A glutamate on the outer face of a helix marks this site on the target, 2-amino-4-hydroxy-6-hydroxymethyldihydropteridine pyrophosphokinase, a folate biosynthesis enzyme from Gammaproteobacteria. Alongside that helix runs a strand that continues into a loop. The binder was a 113-residue nanobody, numbered here sequentially along its chain. All structures and outcomes were computed, and none was confirmed by experiment.

Target sequence: MNLPNPHRTLISVGSNIEPEKNIAQAHEILATEENLIRAATAIKTVPVGYQNQPDFLNTAFLVETASDMETFNAYLKSVEIRIGRVKGPTKSGPRVIDLDIIIWDGVIVHEDYPDKSYVSTPIDELLATLPTDRAEQVT

Starting nanobody: EVQLVESGGGVVQPGGSLRLSCVASRIDVKNYIMAWYRQTPGNQRDWLATIFDIGSTAYADSVKGRFTVSRDNAKNTVYLQMNSLRPEDTALYYCRDLNKQYWGQGTLVTVSS

Predicted starting complex, target first:
């Protein structure tokens, strides 16, 4: 919803269990229930050598929300559970989607940015679409 | 701004096949996450299929095995091949750009005898 004075946040999105389907579902939930403005292109990470991970897919969403950060974080965790519950047999089953707040109102709030490339690459793609906010935060 | 134009809708008998097209302008579909949706009167739009920029695909359970999303980058076009059509597939079908959140105007599919 376009409310007066909404918060703008960039969230990291990742999945290594049915990642195409679970990321598409996360997109649909957020596009329906919040104001999803943009999504980044996808990155596929395939482990080199030892195959101890399934296919991993990462993207990022630019979202506007009326919620404060604590409330929005709790909302994101509820979305993770809803997607996992739809896919899993129990409420404590494996996570099939990760949704993490990375940047909130222009402030970096997550330790993985910028050091983890699977987080920073999609986030940087979205930051490049914004006017001057990214440059001010980087400096 | 992105423009998406769907075509290929029409009337088809149950069990039949139809291919929908979505021609894009002002984006290259190869670099975007593109999706198909459908809507019946009085209902919200239902997600059907996504083709990611990396080429992989995902489908809603209701259409998996019957519908195939694909693209032709030279024609800047995304397709939805619909096989084994049923009366409940009757709907207005939309193409969507998931990166910038643009919608097409829709193309009508009617499955009836």
């Amino acid at each position: 919803m376009n409310l007066p004075n909404p918060h703008r946040t960039l969230i990291s999105v990742g999945s290594n269990i049915e990642p195409e389907k679970n990321i598409a579902q996360a997109h649909e939930i957020l596009a329906t229930e919040e104001n999803l403005i943009r999504a980044a292109t996808a990155i596929k990470t395939v482990p080199v050598g030892y195959q101890n991970q399934p296919d991993f897919l990462n993207t990022a969403f630019l979202v506007e929300t009326a919620s404060d950060m604590e409330t929005f974080n709790a909302y994101l965790k509820s979305v993770e559970i809803r997607i996992g519950r739809v896919k899993g047999p129990t409420k404590s089953g494996p996570r099939v989607i990760d949704l993490d707040i990375i940047i909130w109102d222009g402030v970096i709030v997550h330790e993985d940015y910028p050091d983890k490339s699977y987080v920073s690459t999609p986030i940087d793609e979205l930051l490049a679409t914004l006017p001057t906010d990214r440059a001010e935060q980087v400096t | 701004e992105v423009q998406l134009v769907e075509s290929g809708g029409g009337v088809v008998q149950p069990g039949g096949s139809l291919r929908l097209s979505c021609v894009a302008s002002r984006i290259d579909v190869k670099n975007y996450i593109m999706a198909w949706y459908r809507q019946t009167p009085g209902n919200q739009r239902d997600w059907l299929a996504t083709i990611f920029d990396i080429g992989s695909t995902a489908y809603a359970d209701s259409v998996k095995g019957r519908f195939t999303v694909s693209r032709d980058n030279a024609k800047n076009t995304v397709y939805l091949q619909m096989n084994s059509l049923r009366p409940e597939d009757t709907a207005l079908y939309y193409c969507r750009d998931l990166n910038k959140q643009y919608w097409g105007q829709g193309t009508l599919v009617t499955v009836s005898s």

In the starting model, that glutamate, the target's E28, met the binder's framework residues Y37 and W47, as well as R96 of CDR3. CDR2 reached from the target's E20 and K21 across to T41 and A42 in the loop, while CDR3 lay against H27, L36 and A39. The framework's D61 formed a salt bridge with the target's K21. Every mutation below was made in the binder, on the best design so far.

Trial 1 made F52I in CDR2, where the phenylalanine ring rested on the target's E20, I23 and L57. The result was a large predicted loss, and the variant could not be placed reliably on the target. Isoleucine is also hydrophobic, but its shorter, branched side chain probably could not cover the surface that a flat ring did.

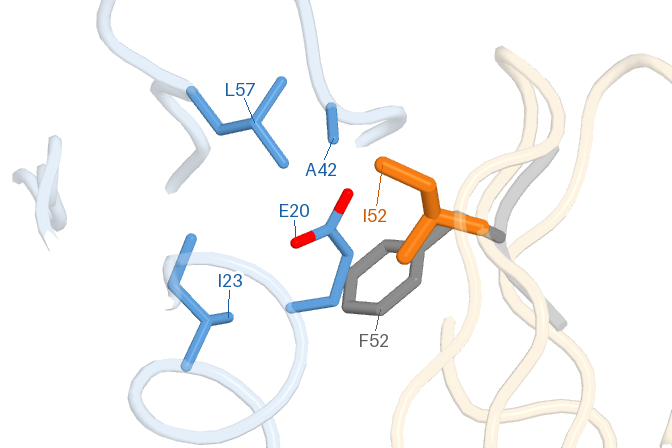
F52I near the target's E20, I23, A42 and L57, with the old side chain in gray, the new one in orange and target residues in blue. In every panel, a dashed line is a polar contact in that particular model; the text follows the consensus of the predictions, so the two can differ.

In trial 2, N99S altered a CDR3 residue that hydrogen-bonded to the backbone of the target's A39 through both its main chain and its side chain. Predicted binding was much weaker. Serine kept only the main-chain bond, and the binder's F52 lost contact with the target's L57. The hydroxyl was probably too short to reach where the amide had.

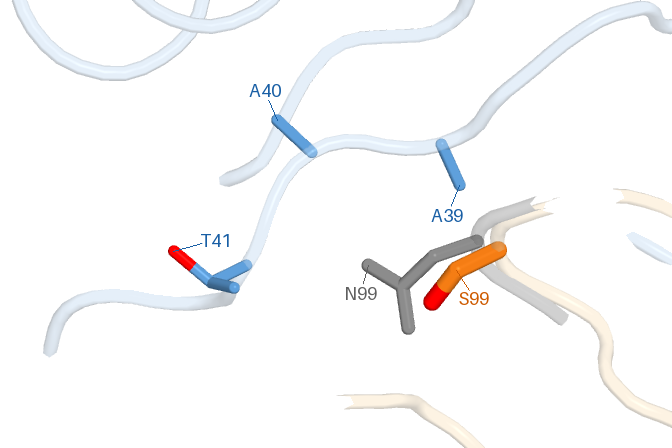
N99S beside the target's A39, A40 and T41.

Trial 3 introduced R96N, replacing the arginine that formed a salt bridge with the target's E28. Predicted affinity decreased sharply, and no dependable model of the complex emerged. Asparagine has neither the charge nor the reach of arginine, so the glutamate may have been left without a countercharge.

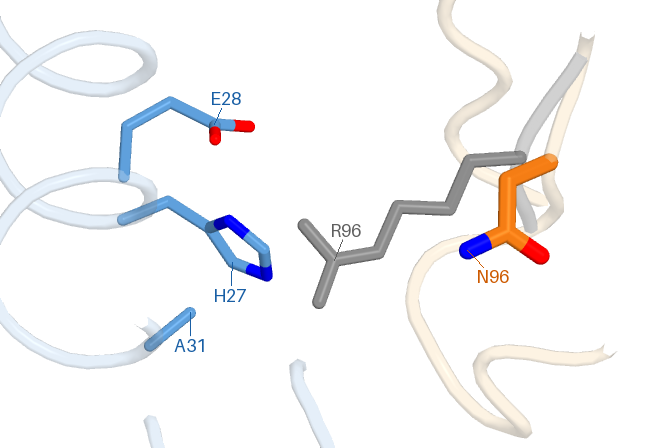
R96N with the target's H27, E28 and A31.

Trial 4 turned to CDR1 with I33M. The isoleucine only grazed the target's A40, T41 and A42. This mutation was predicted to be neutral. Methionine brushed A39 and A40 just as lightly, suggesting that little depended on the exact shape here. The starting nanobody remained the best design so far.

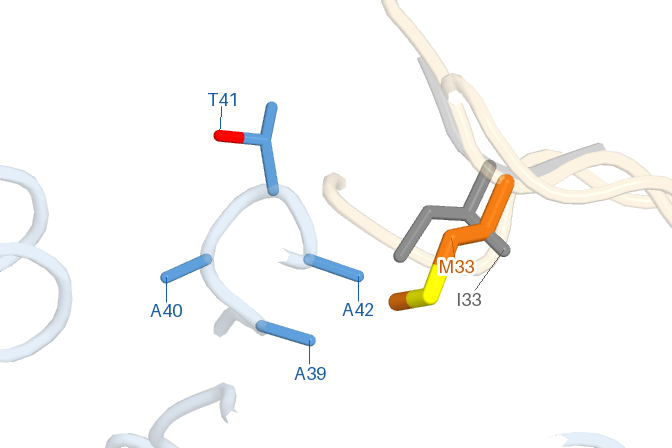
I33M next to the target's A39, A40, T41 and A42.

In trial 5, D53E lengthened a CDR2 aspartate that lay against the target's T41 and hydrogen-bonded to the backbone of A42. The mutation was predicted to be deleterious. Glutamate kept these interactions, and the binder's F52 even gained contact with A42, so the contacts did not explain the result. The extra methylene may have made the same bond harder to form comfortably.

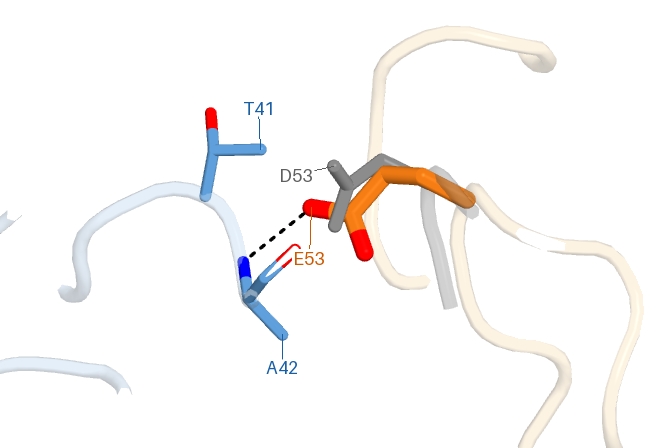
D53E at the target's T41 and A42.

Trial 6 made L98Q in CDR3, where leucine sat against the target's H27. A large predicted loss followed, with no trustworthy placement of the binder. Leucine offered the histidine ring a nonpolar surface, whereas a polar amide would likely pay a price for being shielded from water there.

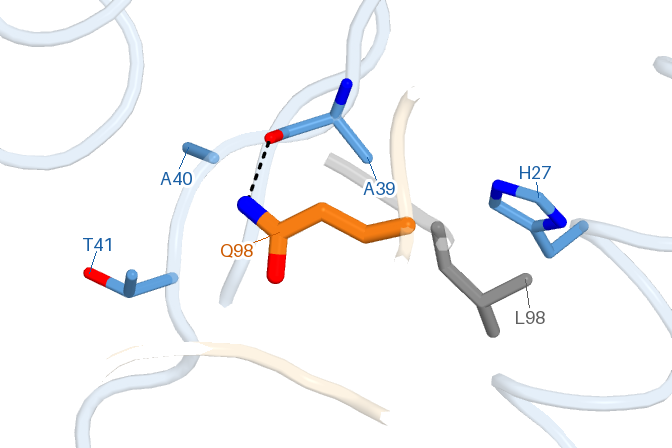
L98Q among the target's H27, A39, A40 and T41.

Trial 7 reversed a charge in CDR3 with K100E. The lysine had made only glancing contact with the target's I37 and R38. Predicted affinity increased. The glutamate's contact with those residues was equally light, so the likely cause was electrostatic: a positive charge near R38 had become a negative one, and charges act without close packing. K100E was carried forward in the best design so far.

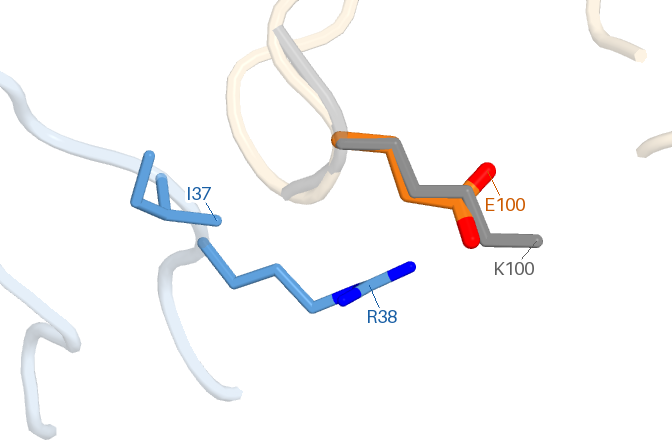
K100E near the target's I37 and R38.

Trial 8 tested F52R, replacing the ring that lay on the target's E20, I23 and L57. Predicted binding was far weaker, and the complex could not be modelled with confidence. Although arginine could in principle pair with E20, its flexible, charged side chain was probably a poor cover for I23 and L57.

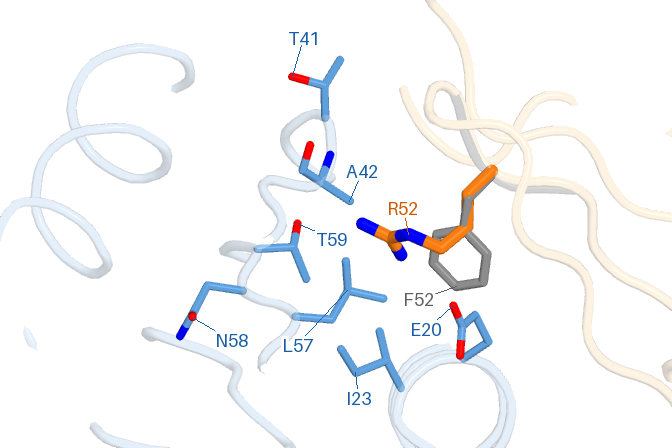
F52R laid onto the earlier design's pose, with the target's E20, I23, T41, A42, L57, N58 and T59.

In trial 9, D53N exchanged the carboxylate that touched the target's T41 and bonded to the A42 backbone for an amide of similar size. This was predicted to be beneficial. Asparagine retained these interactions and also packed against A42, although the binder's I54 lost contact with the target's K44. A neutral amide can both donate and accept hydrogen bonds and is easier to bury than a charge, which may have suited this loop. The best design so far now carried K100E and D53N.

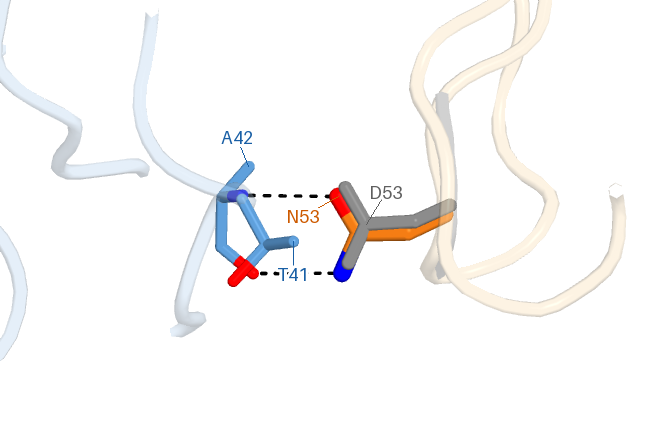
D53N against the target's T41 and A42.

Trial 10 made T50Q in CDR2, where threonine scarcely reached the target's A24. Predicted affinity was essentially unchanged. Glutamine settled against A24, and elsewhere the binder's F52 met A42, its I54 regained K44 and its N99 bonded to the A40 backbone, while its A58 left K21. The rearranged contacts brought no net advantage, and the mutation was not kept.

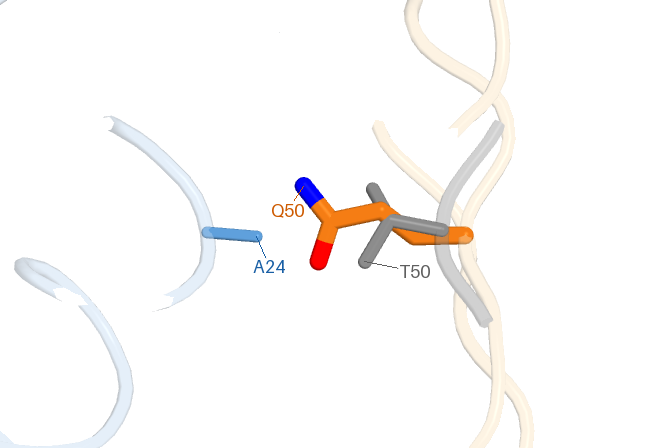
T50Q facing the target's A24.

Trial 11 added a hydroxyl with F52Y. In the best design so far, the phenylalanine contacted the target's E20 and I23. There was neither a predicted gain nor a loss. Tyrosine packed against E20, I23 and L57 and hydrogen-bonded to the backbone of E20 and A24, while the binder's N99 gained a bond to the A40 backbone. Set beside isoleucine and arginine, this suggested that the aromatic ring was what mattered. Phenylalanine stayed.

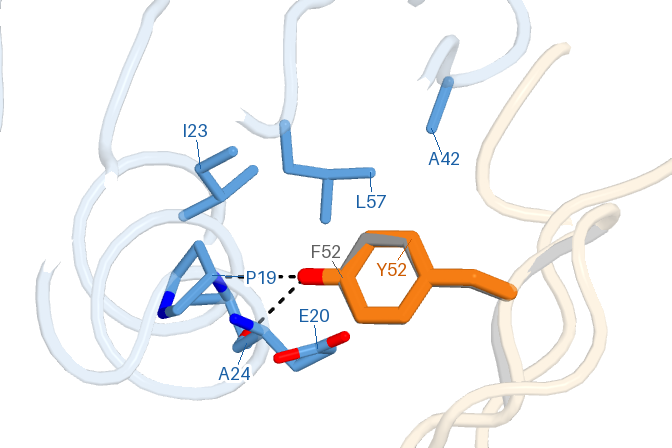
F52Y with the target's P19, E20, I23, A24, A42 and L57.

In trial 12, N53H replaced the asparagine that lay against the target's T41 and A42 and bonded to the A42 backbone. The mutation was predicted to be strongly deleterious. Histidine reproduced all of these interactions, and the binder's F52 gained contact with A42, so the contacts offered no explanation. The bulkier ring may have strained the fit.

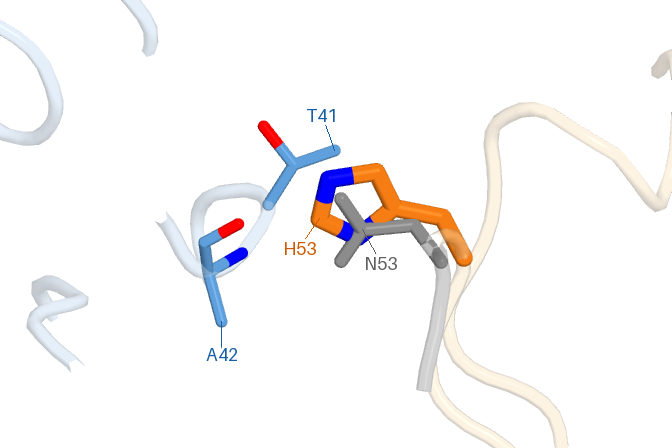
N53H beside the target's T41 and A42.

Trial 13 put N53L in place of the same asparagine, with its packing on the target's T41 and A42 and its backbone hydrogen bond. Predicted affinity fell steeply, and no reliable bound arrangement was found. Leucine is roughly similar in shape, but its side chain cannot hydrogen-bond, so it probably left the A42 backbone unsatisfied.

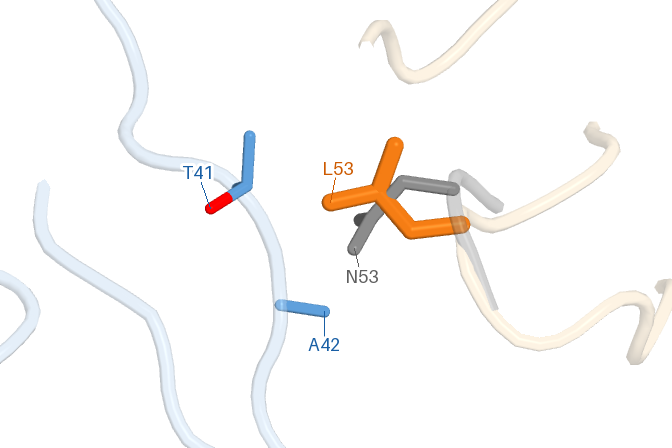
N53L laid onto the earlier design's pose, near the target's T41 and A42.

Trial 14, N53S, shortened that side chain where it met the target's T41 and A42. The predicted loss was large. Serine still bonded to the A42 backbone but no longer packed against either residue, and a new bond from the backbone of the binder's N31 to T41 did not compensate. The position appeared to need both a hydrogen bond and a side chain of just the right size.

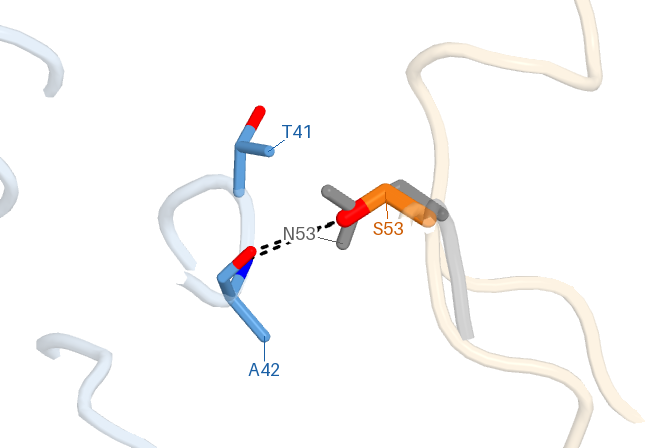
N53S at the target's T41 and A42.

Trial 15 made T50Y, enlarging the threonine that just skimmed the target's A24. Predicted binding stayed about the same. Tyrosine lay against A24 and hydrogen-bonded to its backbone, to H27 and to E28. Such bonds replace bonds to water, which may be why they added nothing overall. Threonine was retained.

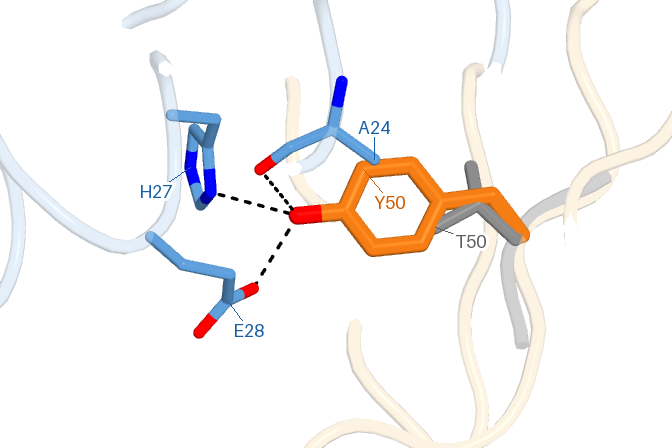
T50Y with the target's A24, H27 and E28.

In trial 16, I33L replaced an isoleucine that by now rested on the target's T41. The predicted effect was negligible. Leucine held the same contact, and the binder's F52 picked up A42. As with methionine, a similar nonpolar side chain seemed to serve equally well, and the mutation was not adopted.

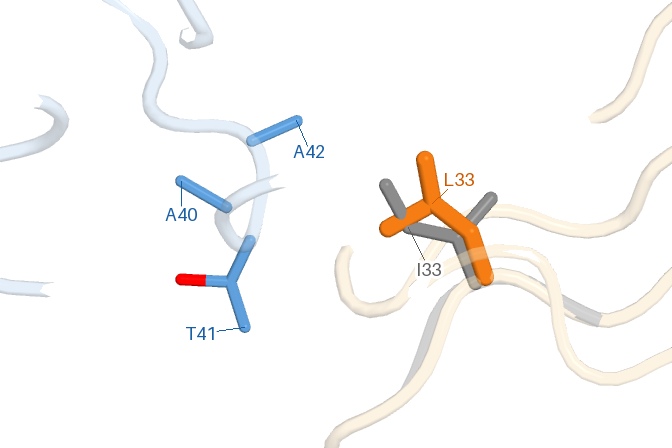
I33L near the target's A40, T41 and A42.

The best design overall combined D53N and K100E and had stronger predicted binding than the start. In its confidently modelled interface, E100 formed a salt bridge with the target's R38, supporting the electrostatic reading of trial 7. The salt bridge between R96 and the target's E28 no longer appeared, so that explanation for trial 3 remained tentative.

Final nanobody: EVQLVESGGGVVQPGGSLRLSCVASRIDVKNYIMAWYRQTPGNQRDWLATIFNIGSTAYADSVKGRFTVSRDNAKNTVYLQMNSLRPEDTALYYCRDLNEQYWGQGTLVTVSS

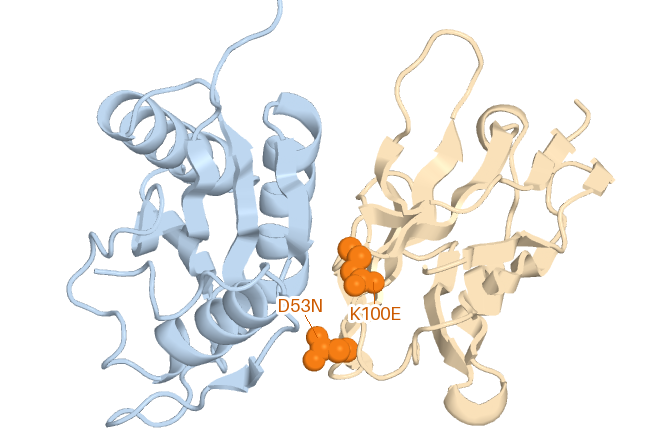
The whole final complex, with the target in pale blue, the binder in pale orange and the side chains that differ from the start as orange spheres.

Against this target, the predictions favored an aromatic ring at binder position 52, over the target's E20 and I23, and a nonpolar leucine at 98, against H27. They favored asparagine at both 53 and 99, where compact amides met the backbone of A42 and A39, along with arginine at 96 and a negative charge at 100, near R38. The binder's Y37, W47, S56, A58, D61 and Q101 also held the helix but were never varied. Positions 33 and 50 tolerated the substitutions tried without any predicted gain, even when contacts were added. The changes to avoid, by these predictions, were removing the ring at 52, making 98 polar, shortening 96 or 99, and giving 53 a longer, bulkier, smaller or purely hydrophobic side chain.